# Reading an antibody interface around a proline

A proline sits where a loop of this target, a UPF0033 domain-containing protein, runs into a helix. Its ring has no charge and no hydrogen bond to donate, but its neighbors include basic residues and a nearby acidic stretch. The binder facing this mixed surface is an antibody Fv.

Target: MDCTQLRCPMPIVKLSRELKQMTTGQTLAVEASDPAFASDVRAWVRTMGYELLEFTEGPVKKAVIRKP

Starting binder: VH: EVKLVESGGGLVQPGGSLKLSCAASGITVSSSYMSWVRQTPEKRLEWVAYIRKDGDYTYYPDTVKGRFTISRDNAKNSLYLQMSSLRSEDTAMYYCARDYLDLEYGLYIDVWGAGTTVTVSS VL: DIQMTQSPSSLSASLGGKVTITCKASQDIDGYIAWYQHKPGKGPRLLIQYGSDLQPDIPSRFTGSGSGRDYSFSISNLEPEDIAIYYCLQMLTYYTFGGGTQLEIK

A model of the two together, with the target as the first chain:
């Protein structure tokens, strides 16, 4: 999922909708560029009870999320 | 009831500065997404500033970047727009706005103030 | 940047009639569009969010539809209170408003 052109919190909105359509144990990789994405995705996975398997910092940030 | 009241508009010369204020009630500004939007004399709406609910990041279109600064005062429950290096093209009605986040439907403006007029003229 | 092309720029219609306003986005916006009514001396008023979701206090004679890049907004059973400027807003990435449509009623 490429969210590199989106302003936060829109990457969270998009990934939230996608994960609702997925089944338990599936993973989603998300790329975003907004500097707030790191804090947004960490807060979201904590609140929703999802697993953040990987997070890569940089100009393009990458999160790998598993649906529990 | 959410209510937003803008003030601080007026007549200013090109190159001048002006600070707009927005007093809020029914919401807590320090935990809200908020924007400034302007309506030009040609009746076009243009977004000009956005501040995240956490306050750590602010966003601007290229047309005002470097000249406009959005900020807030948590003690006064108020939002501000500091404008500098003003141009005639900045003449508009300026609206304070609350952005509502729906995780299904996105981030959109649900409440606007009545606006304050800025006129940039020599 | 996403461009929003709103048509027409002005409309004139009779009481009790129906009008349709369109917005075309320069790229797919996945339903992330809202519609606003703006009257003099007041702030804009949100009518419809996310393509078609009517706000609680807005009459059902206001409708929104569309998908992808092409969106429509209609007002049926026109009333004098409907004289206003109407705007679309895309909110997929930042905000871009359509150019506005002035509605007049004869």
């Amino acid at each position: 999922m490429d969210c590199t052109q989106l302003r936060c919190p829109m990457p969270i909105v998009k990934l939230s909708r996608e994960l609702k359509q997925m089944t338990t144990g599936q993973t989603l990789a998300v790329e975003a560029s907004d500097p707030a994405f790191a804090s947004d995705v960490r807060a979201w996975v904590r609140t929703m009870g999802y697993e953040l398997l990987e997070f890569t910092e940089g100009p393009v940030k990458k999160a790998v999320i598993r649906k529990p | 009831e959410v209510k937003l009241v803008e003030s601080g508009g007026g007549l200013v010369q090109p190159g001048g500065s002006l600070k707009l204020s927005c007093a809020a009630s029914g919401i807590t500004v320090s935990s809200s997404y908020m924007s400034w939007v302007r309506q030009t004399p040609e009746k076009r709406l243009e977004w000009v500033a956005y501040i995240r609910k956490d306050g750590d990041y602010t966003y601007y279109p290229d047309t005002v970047k470097g000249r406009f600064t959005i900020s807030r005062d948590n003690a006064k429950n108020s939002l501000y727009l500091q404008m500098s290096s003003l141009r005639s093209e900045d003449t508009a009605m300026y609206y304070c706005a609350r952005d509502y986040l729906d995780l299904e439907y996105g981030l959109y403006i649900d409440v606007w103030g009545a606006g304050t007029t800025v006129t940039v003229s020599s | 940047d996403i461009q929003m092309t709103q048509s027409p720029s002005s409309l004139s219609a009779s009481l009790g009639g129906k009008v349709t306003i369109t917005c075309k986005a320069s790229q797919d916006i996945d339903g992330y569009i809202a519609w606003y009514q703006h009257k003099p001396g007041k702030g804009p008023r949100l009518l419809i969010q996310y393509g078609s979701d009517l706000q609680p206090d807005i009459p059902s004679r206001f409708t929104g539809s569309g998908s992808g890049r092409d969106y429509s907004f209609s007002i049926s059973n026109l009333e004098p209170e409907d004289i206003a400027i109407y705007y679309c807003l895309q909110m997929l990435t930042y905000y871009t408003f359509g150019g506005g449509t002035q509605l007049e009623i004869k």

All structures and binding changes here come from computation, with nothing measured at the bench. Binder residues carry H: or L: for the heavy or light chain, and target residues have no prefix. Numbering runs sequentially along each chain, without an antibody numbering scheme. Each design is made from, and compared with, the best so far: the incumbent.

## The helix face and Pro9

What does L:Tyr32Phe/L:Asp53Glu do?

Prediction: The modelled interface improves, and this becomes the incumbent. In CDR-L1, L:Tyr32 lies against Met10, Val13 and Lys14 and hydrogen-bonds to Arg17. Phenylalanine gives up that bond but keeps the packing, so this largely greasy patch may need only the ring. Neither acid at L:53, in CDR-L2, holds a contact, though that replacement could still contribute.

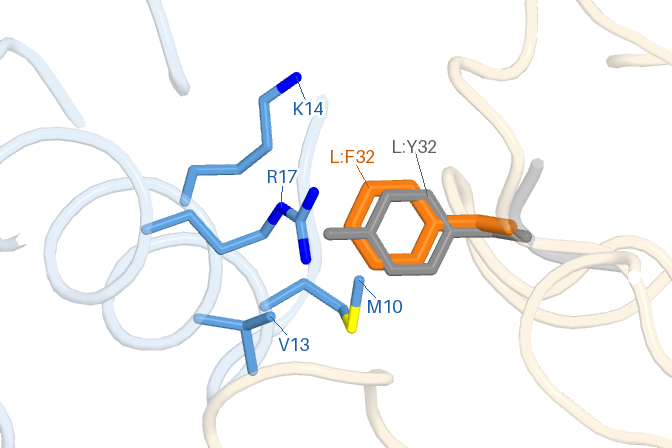
L:Tyr32Phe beside Met10, Val13, Lys14 and Arg17, with the old side chain gray, the new one orange and target residues blue, as in every close-up. Dashes in these pictures mark polar contacts in a single prediction; the text counts only contacts that most of the models share.

How does H:Leu107Phe/L:Asp30Glu fare?

Prediction: It comes out ahead, and both replacements carry forward. Leucine at H:107, in CDR-H3, covers Pro9, while the larger phenylalanine also reaches Arg7 and Met10. In CDR-L1, glutamate preserves the aspartate's salt bridge to Lys14, although L:Phe32 slips off that lysine. Either the broader packing or the longer acid could be responsible.

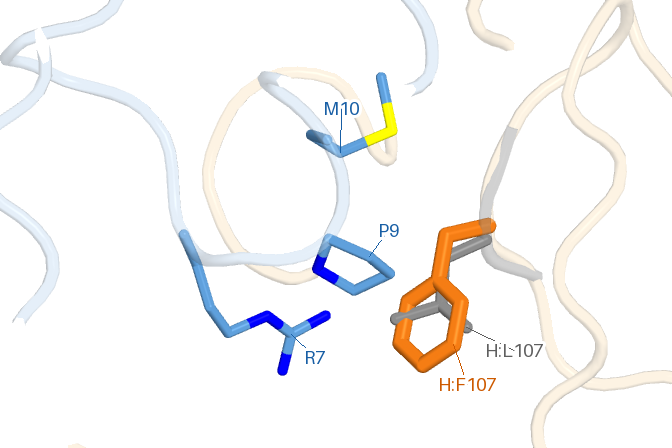
H:Leu107Phe with Arg7, Pro9 and Met10.

## The loop from Gln5 to Pro9

What follows from H:Tyr33Lys/L:Leu92His/L:Tyr94Val?

Prediction: The design falls far behind. H:Tyr33, in CDR-H1, rests on Pro9, whereas lysine only grazes Cys8 and Pro9. In CDR-L3, histidine keeps the leucine's contact with Leu6, but valine loses the tyrosine's hold on Arg7. Aromatic rings pack well against both proline and arginine, so removing them is the likely cost.

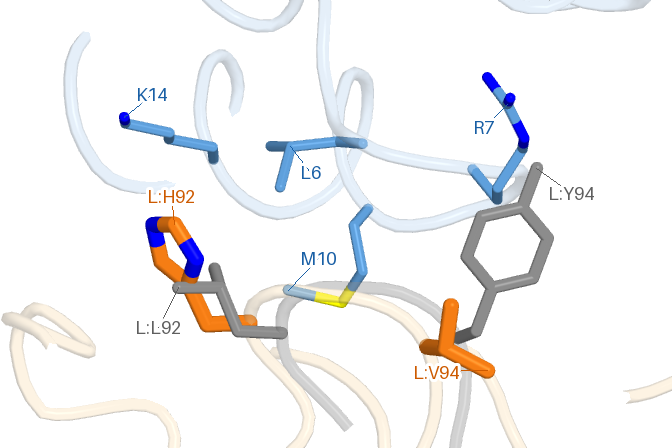
L:Leu92His and L:Tyr94Val near Leu6, Arg7, Met10 and Lys14.

And H:Leu101Ser/L:Leu92Tyr/L:Thr93Tyr?

Prediction: It scores below the incumbent. The small, polar serine in CDR-H3 abandons the leucine's contact with Pro9. L:92 stays on Leu6, and L:93 moves there from Gln5. The whole binder shifts: H:Tyr33 gains a hydrogen bond to Asp40, but H:Glu104 loses its bonds to Arg17 and Lys20, and L:Tyr50 its bond to Arg17. Added bulk in CDR-L3, the uncovered proline or both may drive the movement.

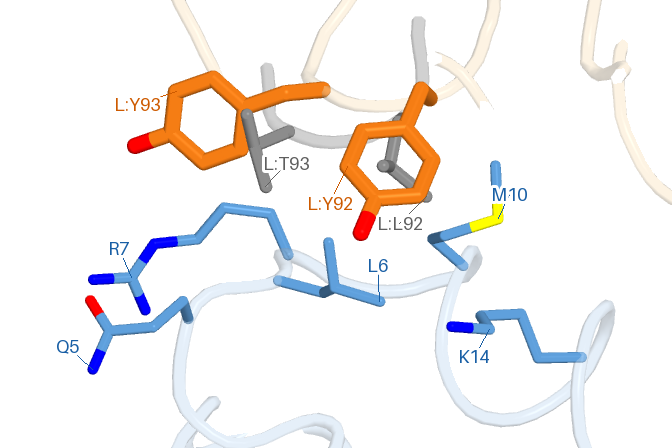
L:Leu92Tyr and L:Thr93Tyr near Gln5, Leu6, Arg7, Met10 and Lys14.

What happens in CDR-H2 with H:Tyr50Glu/H:Arg52Glu?

Prediction: The modelled interface deteriorates sharply. Glutamate at H:50 still lies along Arg7 and adds a salt bridge to it, but loses the tyrosine's hydrogen bond to the Cys8 backbone. Reversing the charge at H:52 removes both the Asp40 salt bridge and the packing on Ala36. An acid seems a poor match for a spot facing an aspartate.

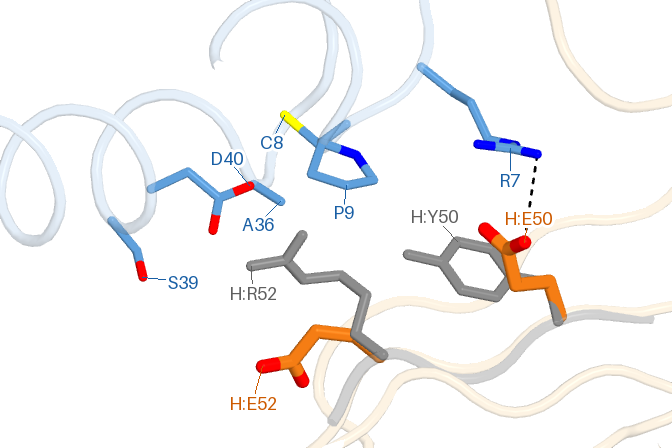
H:Tyr50Glu and H:Arg52Glu with Arg7, Cys8, Pro9, Ala36 and Asp40.

## Tyrosine positions across the site

Where does H:Asp56Gln/L:Tyr50Glu land?

Prediction: It comes out behind. L:Tyr50, in CDR-L2, both packs against Arg17 and hydrogen-bonds to it, while glutamate offers only a salt bridge. Charge pairing may be a poor substitute for a ring beside the arginine. In CDR-H2, glutamine drops the aspartate's faint contact with Ser39, and elsewhere the packing on Ala36 and Met10 thins.

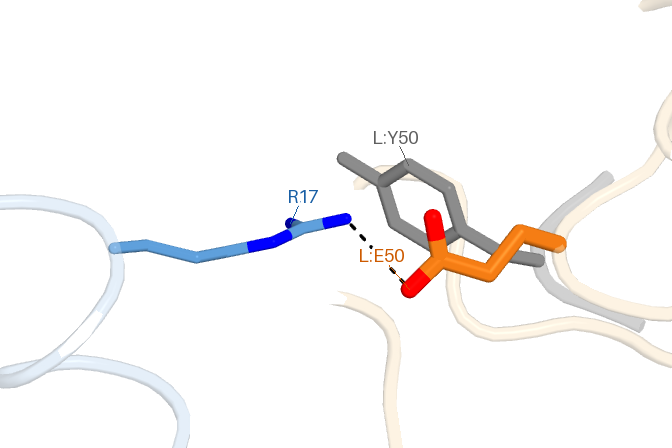
L:Tyr50Glu beside Arg17.

What is the effect of H:Tyr33Phe/H:Tyr59Asn/H:Leu101Ile?

Prediction: This set is predicted to destabilize the complex greatly. H:Tyr59, in CDR-H2, spans Arg7 and Asp34 and hydrogen-bonds to the latter, whereas the shorter asparagine just brushes Arg7. Isoleucine at H:101 stays on Pro9, but phenylalanine at H:33 nearly lets go of it. The lost link between the target's loops is a plausible cause, alongside the looser cover on the proline.

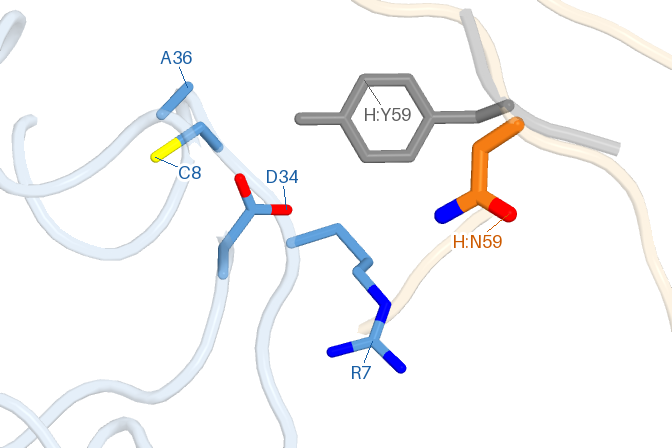
H:Tyr59Asn with Arg7, Cys8, Asp34 and Ala36.

How about H:Tyr50Phe/L:Glu30Val?

Prediction: It scores far below the incumbent. Phenylalanine keeps H:50 against Arg7 but has no hydroxyl for the Cys8 backbone, and H:Tyr33 also leaves Pro9. Valine at L:30 cannot form the salt bridge to Lys14. Either polar loss could matter, although both replacements tried at H:50 break the same backbone bond, which suggests the hydroxyl helps seat this loop.

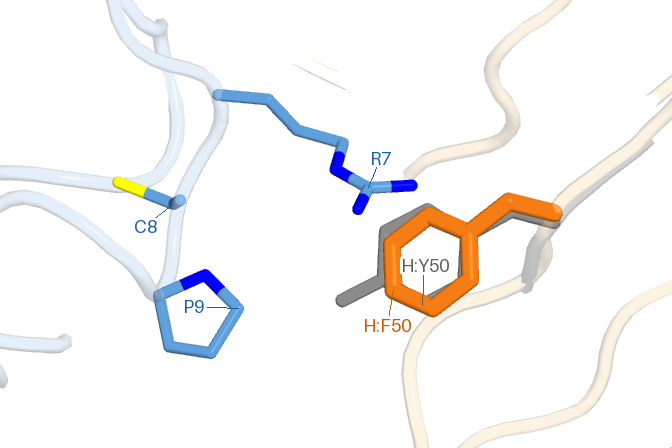
H:Tyr50Phe with Arg7, Cys8 and Pro9.

What comes of H:Asp56Glu/L:Phe32Tyr?

Prediction: The modelled interface deteriorates. Tyrosine at L:32 packs on Met10 and Val13 just as phenylalanine does, without recovering its original bond to Arg17, so the hydroxyl may be an unpaid cost. However, H:56 also loses its light touch on Ser39 and H:Phe107 leaves Met10, so this is not a clean reversal.

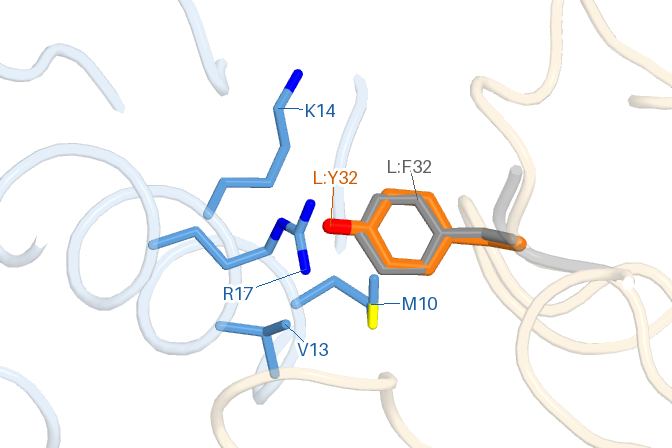
L:Phe32Tyr with Met10, Val13, Lys14 and Arg17.

## The Asp34 to Asp40 stretch and the Lys20 edge

What does H:Arg52Lys/H:Asp99Asn/L:Met91Ala bring?

Prediction: It is predicted to be advantageous and becomes the incumbent. Lysine keeps the arginine's Asp40 salt bridge and Ala36 contact while adding Cys8, perhaps because its slimmer tip fits more easily. H:Tyr59 also reaches Cys8 and L:Phe32 regains Lys14, though H:Phe107 loses Met10. H:99, in CDR-H3, has no lasting contact in either form, and L:91, in CDR-L3, only skims Met10 in both. Either could still act indirectly, so lysine cannot take sole credit.

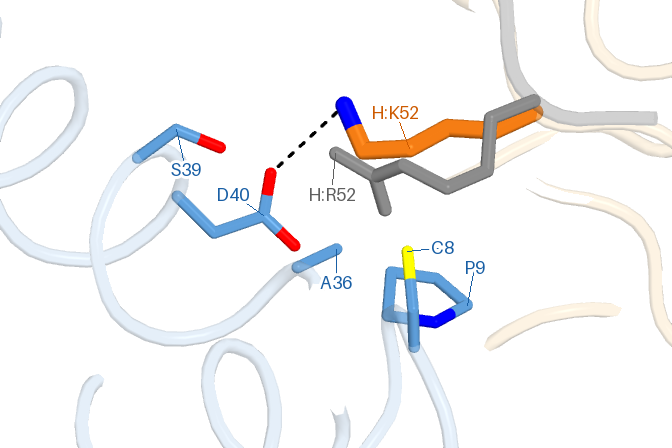
H:Arg52Lys with Cys8, Pro9, Ala36, Ser39 and Asp40.

How does H:Tyr57Asp/H:Tyr59Asp/H:Phe107Val compare?

Prediction: It trails by a wide margin. H:Tyr57, in CDR-H2, covers Pro35 and Ala36, but aspartate loses that packing and puts a negative charge near Asp34. Aspartate at H:59 trades the tyrosine's broad contacts for a salt bridge to Arg7, and H:Tyr50's backbone bond disappears. Valine at H:107 still meets Pro9, making the acids the likelier problem.

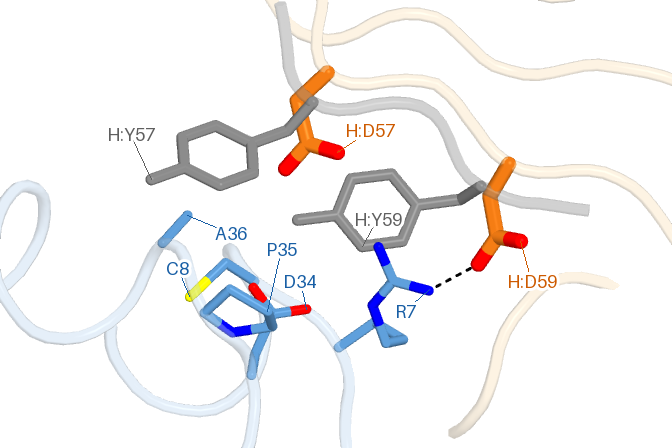
H:Tyr59Asp and H:Tyr57Asp with Arg7, Cys8, Asp34, Pro35 and Ala36.

What changes with H:Glu104Val/L:Tyr94Pro?

Prediction: The pair is predicted to destabilize the complex. At H:104, in CDR-H3, the backbone hydrogen bond to Arg17 survives, but valine cannot replace the salt bridge to Lys20. Proline at L:94 still packs on Arg7. Across the interface, H:Tyr57 takes over the Asp34 bond from H:Tyr59. The missing charge pair is the most direct explanation, though proline may also reshape CDR-L3.

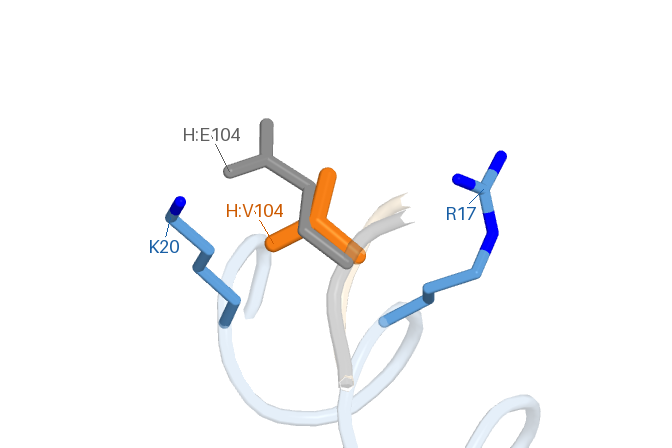
H:Glu104Val with Arg17 and Lys20.

What about H:Tyr59Ala/L:Leu92Phe?

Prediction: This design comes out behind. Alanine reaches none of the tyrosine's partners, Arg7, Cys8 and Asp34. H:Tyr57 fills in at Cys8 and Asp34 but leaves Pro35 to do so, which looks like only a partial repair. Phenylalanine at L:92 keeps the Leu6 contact.

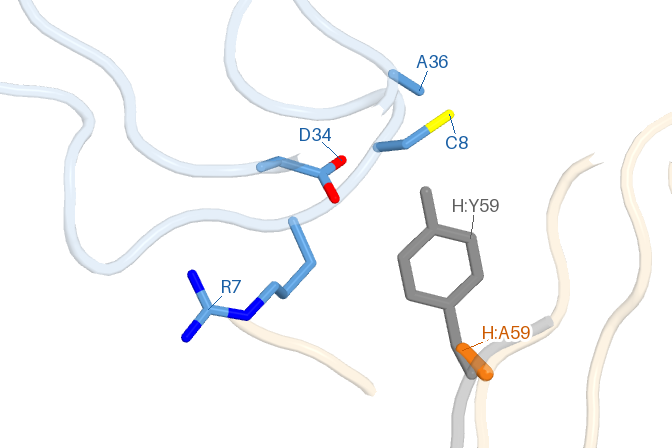
H:Tyr59Ala with Arg7, Cys8, Asp34 and Ala36.

And H:Tyr57Glu/H:Tyr59His?

Prediction: The combination is predicted to be severely damaging. Glutamate gives up Pro35 and Ala36 and probably repels the nearby Asp34. Histidine, though aromatic, is shorter than tyrosine and makes only glancing contact with Arg7, Cys8 and Asp34. The disruption spreads, with H:Lys52 losing its packing and H:Tyr33 coming off Pro9.

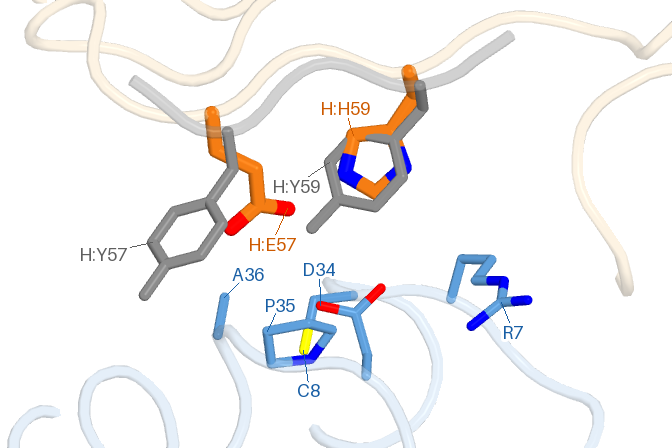
H:Tyr59His and H:Tyr57Glu with Arg7, Cys8, Asp34, Pro35 and Ala36.

## The nonpolar surfaces

What does H:Tyr33Ile/L:Leu92Asn do?

Prediction: It scores below the incumbent. Isoleucine fails to hold Pro9, so hydrophobicity alone seems insufficient at H:33. Asparagine at L:92 leaves Leu6 and hydrogen-bonds to Lys14 instead. That new bond apparently does not make up for the nonpolar packing surrendered on both chains.

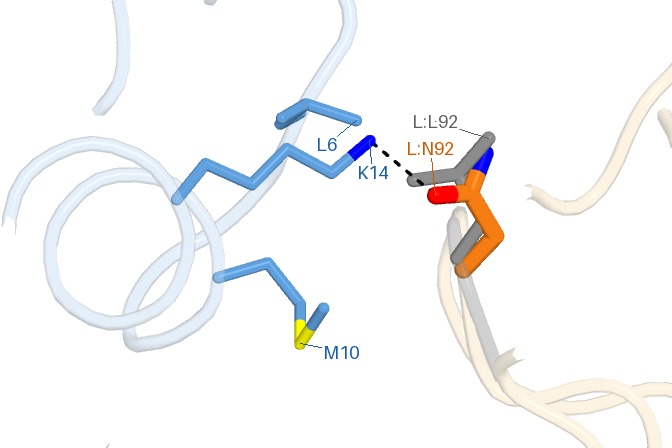
L:Leu92Asn with Leu6, Met10 and Lys14.

How does H:Asp102Phe/L:Phe32Trp turn out?

Prediction: The modelled interface deteriorates. Tryptophan keeps the phenylalanine's contacts with Met10, Val13 and Lys14 and extends to Arg17, while H:Glu104 gains contacts with Ser16 and Arg17. At H:102, in CDR-H3, aspartate grazes Val13 and phenylalanine finds no partner. The contacts do not explain this result, though an exposed greasy ring could be a liability.

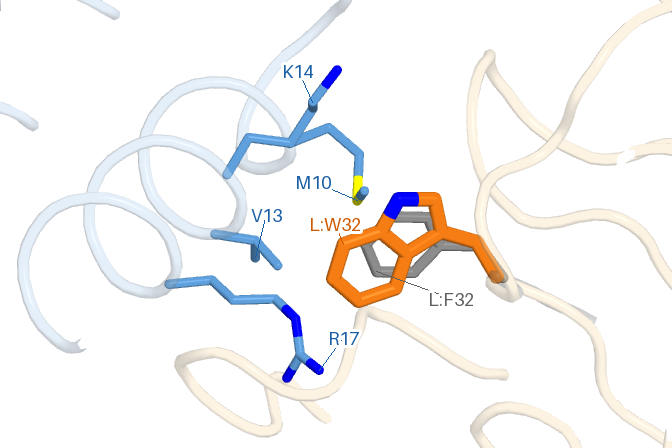
L:Phe32Trp with Met10, Val13, Lys14 and Arg17.

What results from H:Tyr59Asp/H:Leu101Lys/H:Leu103Arg?

Prediction: It falls far behind. Aspartate at H:59 again swaps the tyrosine's contacts for an Arg7 salt bridge. Lysine at H:101 keeps Pro9 and adds Val13, but H:Tyr33 loses the proline. Arginine at H:103, in CDR-H3, packs on Met48, where leucine loosely faced Ile12, Val13, Ser16, Arg17 and Trp44. Positive charges on this largely nonpolar surface may compound the loss of the tyrosine.

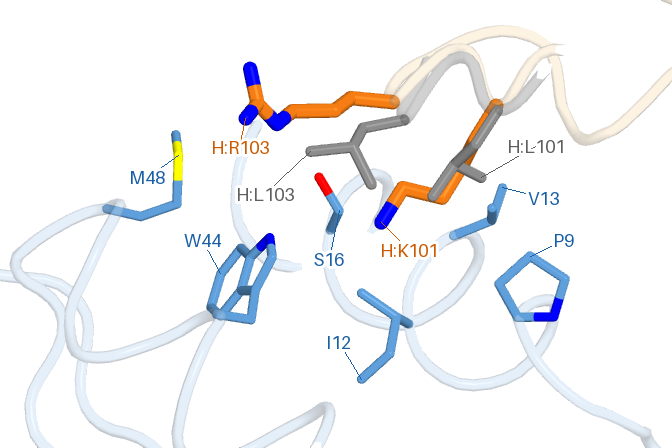
H:Leu103Arg and H:Leu101Lys with Pro9, Ile12, Val13, Ser16, Trp44 and Met48.

What is the outcome of H:Tyr57Phe/H:Phe107Asn?

Prediction: The pair is predicted to be tolerated, scoring about level, and the incumbent stays. Phenylalanine covers Pro35 and Ala36 as tyrosine does, suggesting that the ring matters more than the hydroxyl at H:57. Asparagine still packs on Pro9, so H:107 may not need an aromatic residue in this setting. L:Phe32 loses its Lys14 contact.

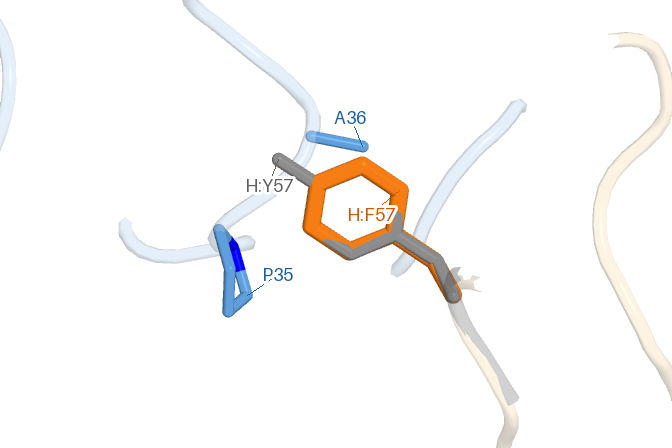
H:Tyr57Phe with Pro35 and Ala36.

## The whole interface

The best design carries H:Arg52Lys/H:Asp99Asn/H:Leu107Phe on the heavy chain and L:Asp30Glu/L:Tyr32Phe/L:Asp53Glu/L:Met91Ala on the light chain. It comes out far ahead of the starting binder in the prediction, with a confidently modelled interface.

Final binder: VH: EVKLVESGGGLVQPGGSLKLSCAASGITVSSSYMSWVRQTPEKRLEWVAYIKKDGDYTYYPDTVKGRFTISRDNAKNSLYLQMSSLRSEDTAMYYCARNYLDLEYGFYIDVWGAGTTVTVSS VL: DIQMTQSPSSLSASLGGKVTITCKASQDIEGFIAWYQHKPGKGPRLLIQYGSELQPDIPSRFTGSGSGRDYSFSISNLEPEDIAIYYCLQALTYYTFGGGTQLEIK

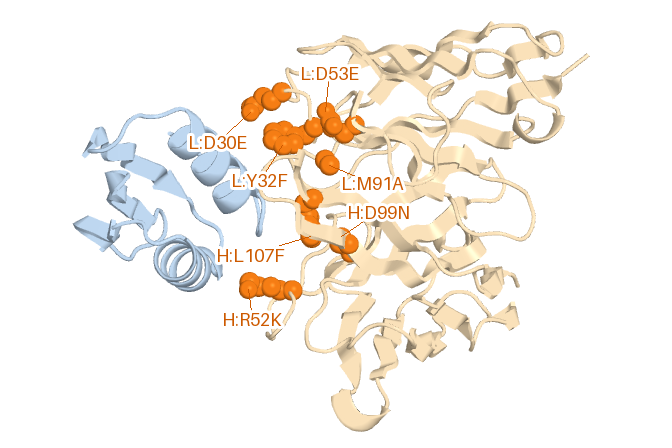
The final complex, with the target pale blue, the binder pale orange and side chains that differ from the start as orange spheres.

Because replacements always come in groups, the preferences at individual positions are inferences. Around the proline, the predictions favor H:Tyr33 and H:Leu101 against Pro9, with more freedom at H:107. They favor tyrosine at H:50 for the Cys8 backbone bond and at H:59 to link Arg7, Cys8 and Asp34. An aromatic ring suits H:57 over Pro35 and Ala36, while L:Leu92 and L:Tyr94 cover Leu6 and Arg7.

Along the helix, they favor phenylalanine at L:32 on Met10, Val13 and Lys14, and tyrosine at L:50 beside Arg17. The preferred charges complement the target: H:Lys52 for Asp40, L:Glu30 for Lys14 and H:Glu104 for Lys20.

The predictions argue against acids facing Asp34 or Asp40, against shortening H:Tyr59 and against uncovering Pro9. They also discourage trading a well-packed tyrosine for a salt bridge, since every design that does so at Arg7 or Arg17 comes out behind.